A helical surface that mixes acidic, basic and nonpolar side chains poses a problem of placement: a charge that complements one residue can end up beside another that repels it. The site here, on a DUF4160 domain-containing protein from Bacteroidota, is such a surface, and the binder is an antibody Fv. All structures and outcomes are computational predictions, untested by experiment.

Target sequence: MPTILKINGYRFFFYSNDHLPKHILVEKSGKAAKFLLDPIELISTKNFSAPELREIRILIQENIKSLTKSWDEYFN

Starting Fv: VH: QVQLVQSGAEVKKPGASVKVSCKAFGYTFTEYSIHWVRQAPGQGLEWVGWIDPDDGDTRYAQKFQGRVTMTRDTSISTAYMELSRLRSDDTAVYYCARDGPDFDDGFDSWGQGTMVTVSS VL: DIQMTQSPSSVSASVGDRVTIACQASQYILDYLNWYQQRPGKAPQLLIYKASSLASGVPSRFSGSGSGTDFTLTINSLQPEDFATYYCQQLYGYLITFGGGTKLEIK

Co-folded model of the target and the binder:
Amino acid sequence: MPTILKINGYRFFFYSNDHLPKHILVEKSGKAAKFLLDPIELISTKNFSAPELREIRILIQENIKSLTKSWDEYFN
Amino acid sequence: QVQLVQSGAEVKKPGASVKVSCKAFGYTFTEYSIHWVRQAPGQGLEWVGWIDPDDGDTRYAQKFQGRVTMTRDTSISTAYMELSRLRSDDTAVYYCARDGPDFDDGFDSWGQGTMVTVSS
Amino acid sequence: DIQMTQSPSSVSASVGDRVTIACQASQYILDYLNWYQQRPGKAPQLLIYKASSLASGVPSRFSGSGSGTDFTLTINSLQPEDFATYYCQQLYGYLITFGGGTKLEIK
């Protein structure tokens, strides 16, 4: 599962197109989360703290155009 | 049941350091982030930073970068904030506060505050 | 940093009055806005989170509204214990910021 983006120790990647709208997975040191890309919304999380999830949301927003383009290239 | 208990008041001279403690009760300490917020006499609330008690990761407000260090000791469920090179305008009540369980819940429990007075 | 501007800075009111307090963000923060109540000499207490949700144990005379940049805290039928300072707080950005506070005083 190739890394799409790595910032502040967070690794962003795509896993599968599970019939969900465009989404991104995020991991750091045994912590995991899944976000929708449009709108940006937390779907699920394991072990991330509230401040970490807020940071991840911001990083997705700042990179939303790049992440969306990468999704389209990967799954289309 | 959830309670944060802070160390007692401190009087310091300019140039010194202070270390305030915040002991957590009634919940699993490593599951919730701790924020530090200060309030100068007659003034509003000012966020200082947060610490993740699980891995010790920290974020500081730009104003405090280089002067503040946040740590924790998970064996005694205690968070610490150390502020160095104190100035008179660091005189304030320093609060610790627990972030809520969900990332949009706000700070749901606060310590009683620690008065730090910086004067000659 | 996202700046939070509260207005008014103070307000005088009587028991039984309806009071509104405004909070404005310098940029779009969706609904990541909280309200805290601070009684004199006490720590702040969470009152409202996510712009409009009441924290546990908060009386229904408190309500919050707004999204984006403009937010309002409303207190219906003021009680003696409501005379305090109220702070808004944003949780949208990297750095957390509070409004300057609104002091609610007895007339």

HC and LC mark the binder's heavy and light chains, each numbered sequentially rather than by an antibody scheme. At the start, HC S33 and W50 rest against target P51, while LC Y32, L91, Y92 and Y94 lie along the target helix from R54 to E62. Each mutant is built from, and compared with, the best design so far, called the parent sequence.

## Mutant 1

Adding HC D55K and D57W and LC L91Q and Y92E to the binder should make binding much weaker. In the parent sequence, the two aspartates form salt bridges with target K31 and K28, and the LC pair lies against target R54 and R57. The mutant has no reliable pose. Losing both bridges is a plausible cost, but the four edits cannot be separated.

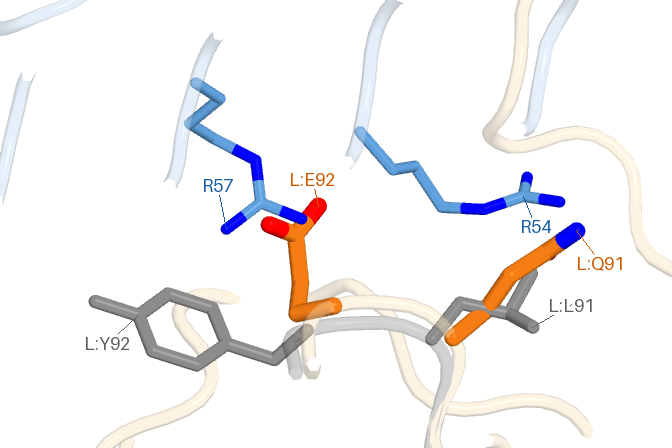
LC Y92E and L91Q are overlaid on the parent pose near target R54 and R57, with old side chains gray, new ones orange and target residues blue. Only one of the repeated predictions is pictured each time, with dashes for its possible hydrogen bonds; the text goes by what most predictions agree on, which may be fewer bonds.

## Mutant 2

Within the binder, the HC H35F and R59G and LC G93L and Y94W edits sharply decrease predicted affinity. Beforehand, HC R59 pairs with target E55 and LC Y94 hydrogen-bonds to target E62, while the other two positions only graze the site. The new complex is too uncertain to read, though glycine cannot keep the salt bridge and the three larger side chains may crowd the interface.

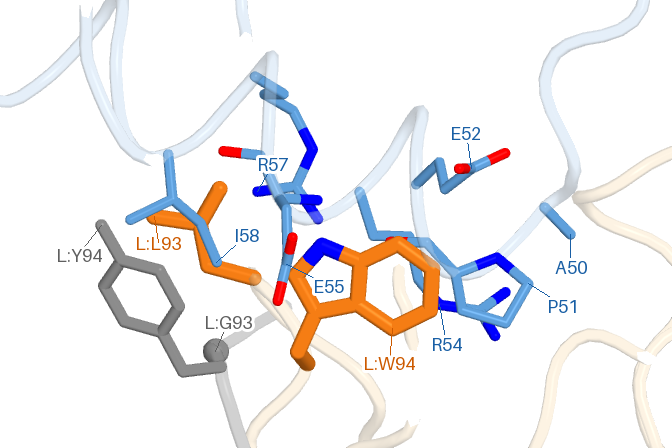
LC Y94W and G93L are overlaid on the parent pose beside target R54, E55, R57 and I58.

## Mutant 3

Grafting HC H35S, D55S and F103W and LC Y92R onto the parent sequence loosens its predicted grip. HC F103 normally sits among target L42, A50, L53 and R54, and LC Y92 against target R57. No dependable pose emerges. An arginine near target R57 may be repelled, and HC S55 lacks the charge that pairs with target K31, but neither effect is isolated.

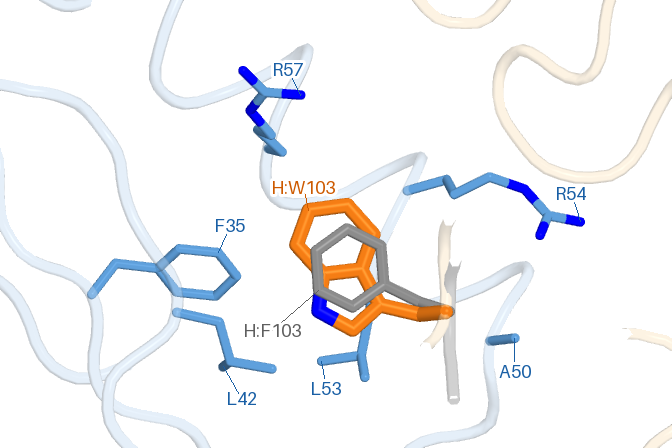
HC F103W is shown with target F35, L42, A50, L53, R54 and R57.

## Mutant 4

Adding HC R59Q alone should make binding weaker. This CDR-H2 arginine both packs against target E55 and forms a salt bridge with it. The glutamine mutant cannot be placed with confidence, but the result suggests that a neutral polar side chain is a poor substitute for a positive charge opposite this glutamate.

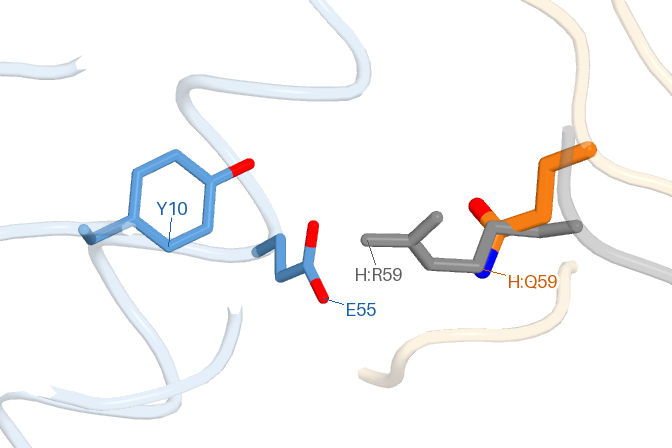
HC R59Q is shown with target Y10 and E55.

## Mutant 5

The HC D52L edit increases the binder's predicted affinity for the target. The CDR-H2 aspartate bridges to target K31 but also sits close to the negative charge of target E52. Leucine packs against that glutamate instead, and a second unfavorable approach, between HC D57 and target E52, disappears. Less repulsion and added packing probably outweigh the lost bridge. This mutant becomes the parent sequence.

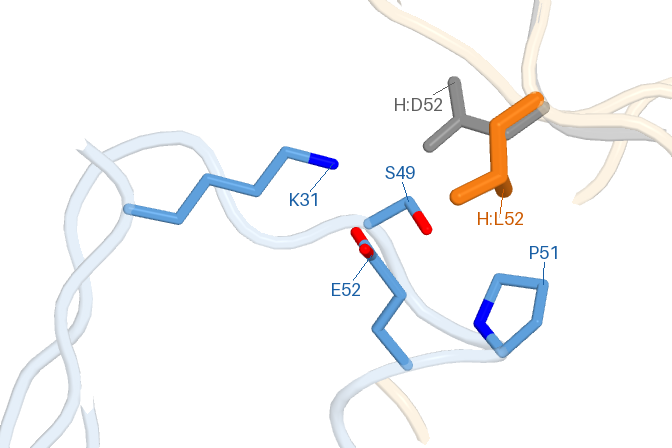
HC D52L is shown with target K31, S49, P51 and E52.

## Mutant 6

Grafting HC S33W, D55A, P101I and F103N onto the parent sequence is predicted to loosen its grip greatly. The edits put a bulky ring where serine meets target P51, remove an acid near target K31, alter a light touch on target A50, and make a nonpolar contact residue polar. Without a trustworthy pose, the cause stays unresolved.

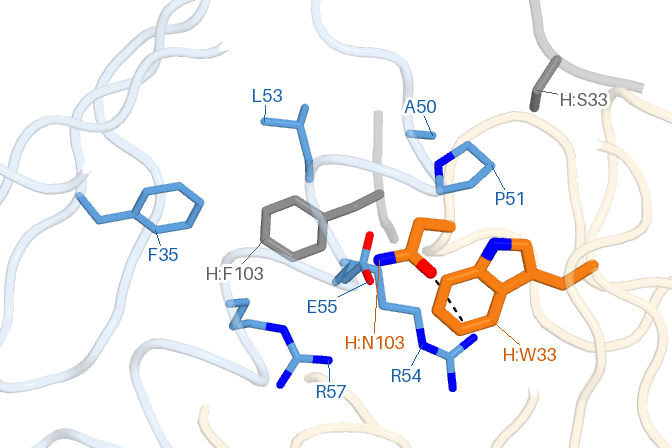
HC F103N and S33W are shown with target residues including A50, P51, L53 and R54.

## Mutant 7

Adding HC D55K, R59N and D99W and LC L91Y should make binding far weaker. The three original HC residues form salt bridges with target K31, E55 and R54 respectively, and LC L91 also leans on that arginine. The new contacts are uncertain, but giving up three charge pairs while adding two rings near target R54 is a likely explanation.

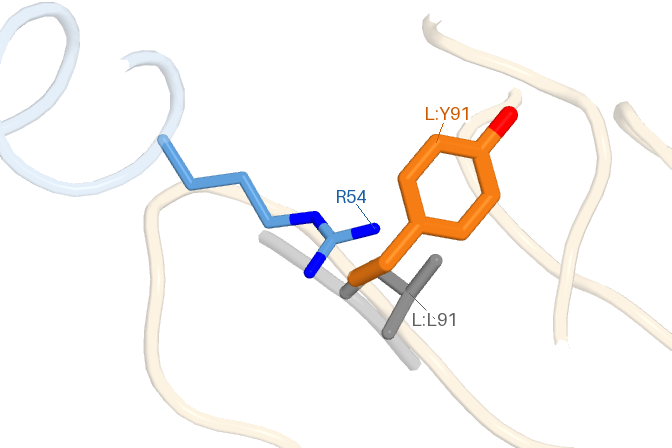
LC L91Y is overlaid on the parent pose beside target R54.

## Mutant 8

Together, HC G100A and F103T and LC Y32H and Y94T decrease computed affinity. HC T103 retains only target L42 from the phenylalanine's contacts. LC T94 loses the hydrogen bond to target E62 and scarcely reaches target I58. The other two positions keep their contacts, so the threonines may be responsible, although neither is tested alone.

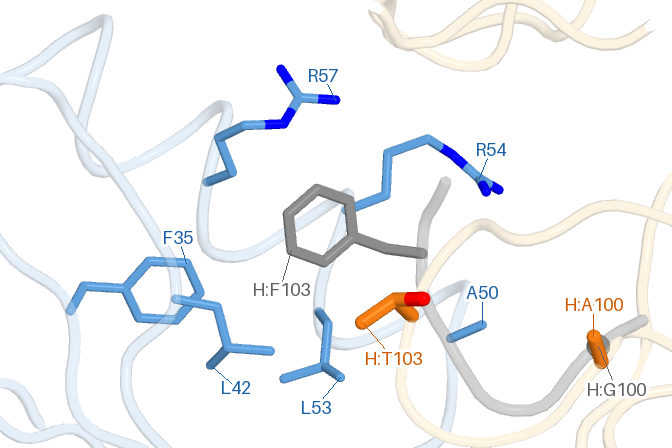
HC F103T and G100A are shown with target residues including L42, A50, L53 and R54.

## Mutant 9

Grafting HC D99F and F103Y and LC Y32F and Y94T onto the parent sequence greatly loosens its modelled grip. Phenylalanine cannot replace the salt bridge from HC D99 to target R54, and threonine is probably too short to cover target I58 and E62 as LC Y94 does. Both explanations are inferences, since the mutant's placement is unreliable.

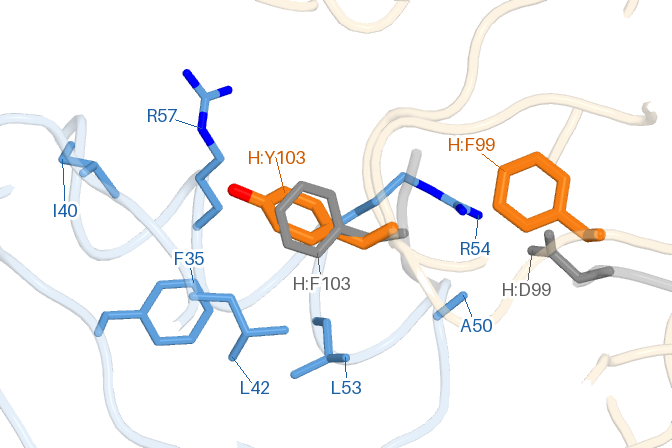
HC F103Y and D99F are shown with target residues including L42, A50, L53 and R54.

## Mutant 10

Adding LC Y32E to the binder should make binding weaker. The CDR-L1 tyrosine lies against target R57; glutamate forms a salt bridge with it, and the pose shifts. An aromatic ring offers arginine a broad surface, and the new charge pair apparently fails to make up for losing that surface or for moving the binder.

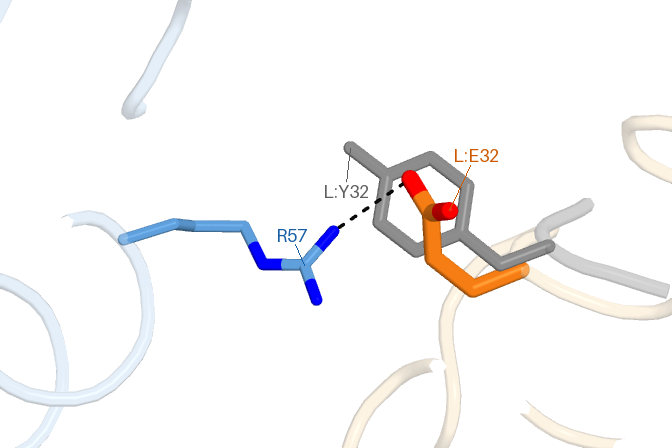
LC Y32E is shown with target R57.

## Mutant 11

Within CDR-H3, the HC P101Q edit increases predicted affinity. Proline just brushes target A50, and glutamine makes only glancing contact with target F48, S49 and A50. Further along the loop, however, HC D105 gains a backbone hydrogen bond to target R54. Removing proline's constraint may let the loop settle more favorably. The edit is carried forward.

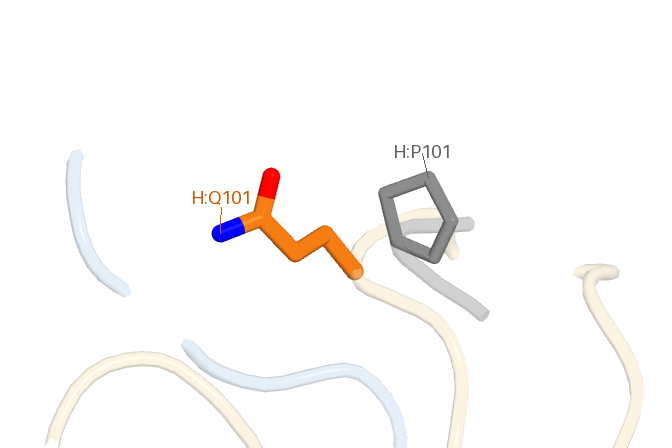
HC P101Q is shown with no target residue near enough to draw.

## Mutant 12

Grafting HC D99E and LC Y94L, L95T and I96L onto the parent sequence improves its predicted grip. HC E99 keeps the salt bridge to target R54 and adds packing against target A50. LC L94 gives up target E62 but covers target E55 and I58, while LC L96 newly reaches target R54. LC position 95 makes no lasting contact before or after.

Nearby, HC F103 gains packing against target A50, and LC L91 takes over from HC D105 in making a backbone hydrogen bond to target R54. A closer fit around this arginine may explain the gain, which belongs to the group of edits. All four enter the parent sequence.

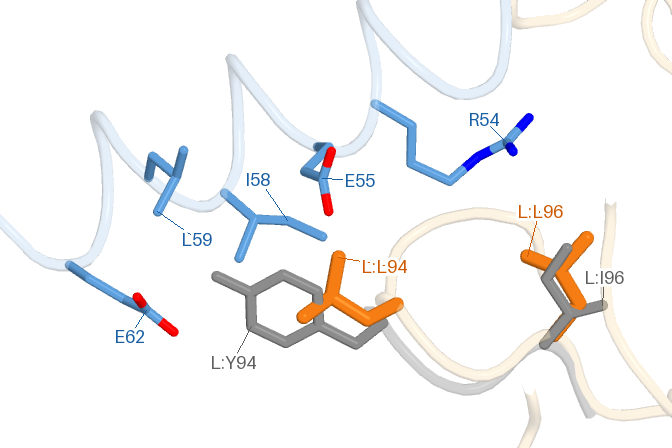
LC Y94L and I96L are shown with target R54, E55, I58, L59 and E62.

## Mutant 13

Adding HC L52D, D54T, G100D and F103R should make binding much weaker. HC D52 regains its bridge to target K31, but also its closeness to the charge of target E52, and loses leucine's packing. HC T54 drops a bridge to target K31, HC R103 keeps only target L42, and HC position 100 still skims target A50. Reversing the earlier leucine edit probably accounts for part of the loss.

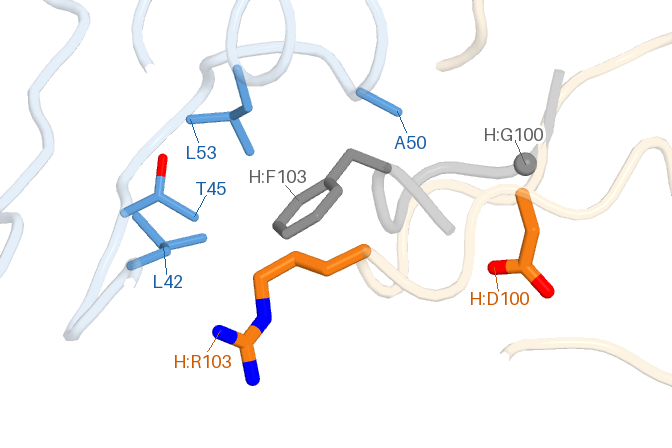
HC F103R and G100D are shown with target L42, T45, A50 and L53.

## Mutant 14

The HC D102E edit does not appreciably alter predicted affinity. Either acid makes only marginal contact with target A50, so one extra methylene with the same charge seems to matter little here. The parent sequence is retained.

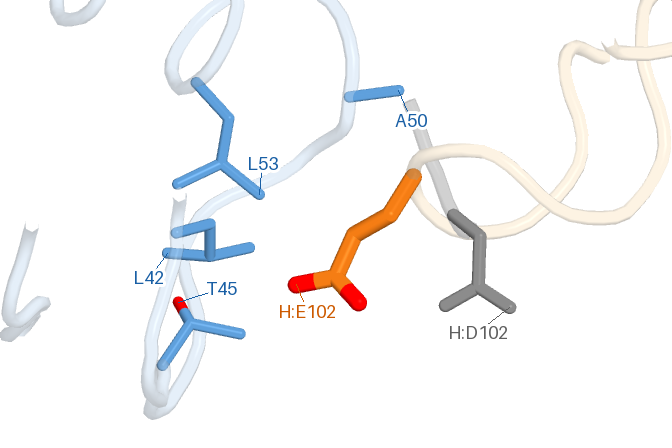
HC D102E is shown with target L42, T45, A50 and L53.

## Mutant 15

Grafting HC Q101N and F103R and LC Y92F and L94P onto the parent sequence leaves its expected grip about unchanged. HC R103 has none of phenylalanine's steady contacts, and HC N101 stays peripheral. LC F92 holds target R57 but loses a hydrogen bond to target Q61, and LC P94 keeps target I58 but not E55. LC L91 gains a backbone hydrogen bond to target R57. The contacts do not readily explain why so many losses are tolerated. These edits are not kept.

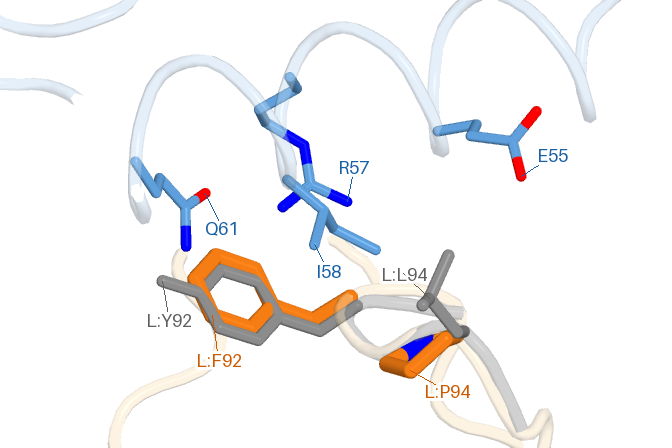
LC Y92F and L94P are shown with target E55, R57, I58 and Q61.

## What the target wants

The best design is mutant 12, which carries HC D52L, D99E and P101Q and LC Y94L, L95T and I96L. It is predicted to bind far better than the starting Fv.

Final Fv: VH: QVQLVQSGAEVKKPGASVKVSCKAFGYTFTEYSIHWVRQAPGQGLEWVGWILPDDGDTRYAQKFQGRVTMTRDTSISTAYMELSRLRSDDTAVYYCAREGQDFDDGFDSWGQGTMVTVSS VL: DIQMTQSPSSVSASVGDRVTIACQASQYILDYLNWYQQRPGKAPQLLIYKASSLASGVPSRFSGSGSGTDFTLTINSLQPEDFATYYCQQLYGLTLTFGGGTKLEIK

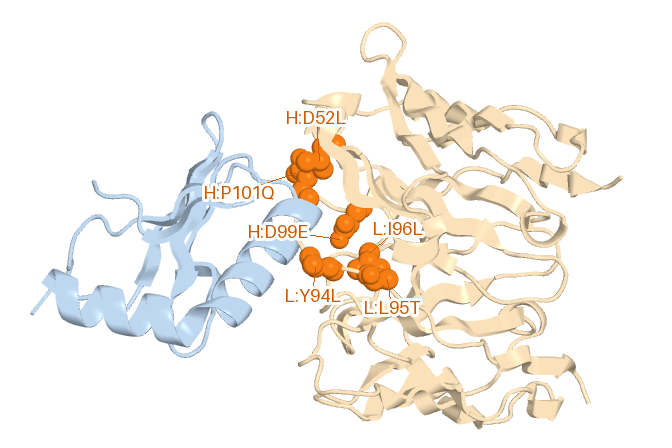
The final complex is shown with the target pale blue, the binder pale orange and side chains that differ from the start as orange spheres.

The predictions favor nonpolar packing around target P51 and E52, where HC L52 joins HC S33 and W50, with complementary charges nearby. Acids at HC 54 and 57 meet target K31 and K28, and arginine at HC 59 meets target E55. Single edits support the leucine and the arginine directly.

The favored design also surrounds the target's arginines. Target R54 receives an acid from HC 99 and packing from leucines at LC 91 and 96, while target R57 lies against aromatic rings at LC 32 and 92. A nonpolar side chain at LC 94 covers target I58, and glutamine is preferred to proline at HC 101. HC F103 spans target L42, A50 and L53, although one combination replaces it without a clear penalty.

The predictions argue against an acid at HC 52, removing the charge at HC 59, or trading the ring at LC 32 for glutamate. Aromatics at HC 99 also fare poorly, though they appear only alongside other edits. On this surface, an available salt bridge is not always predicted to be worth more than packing at the same position.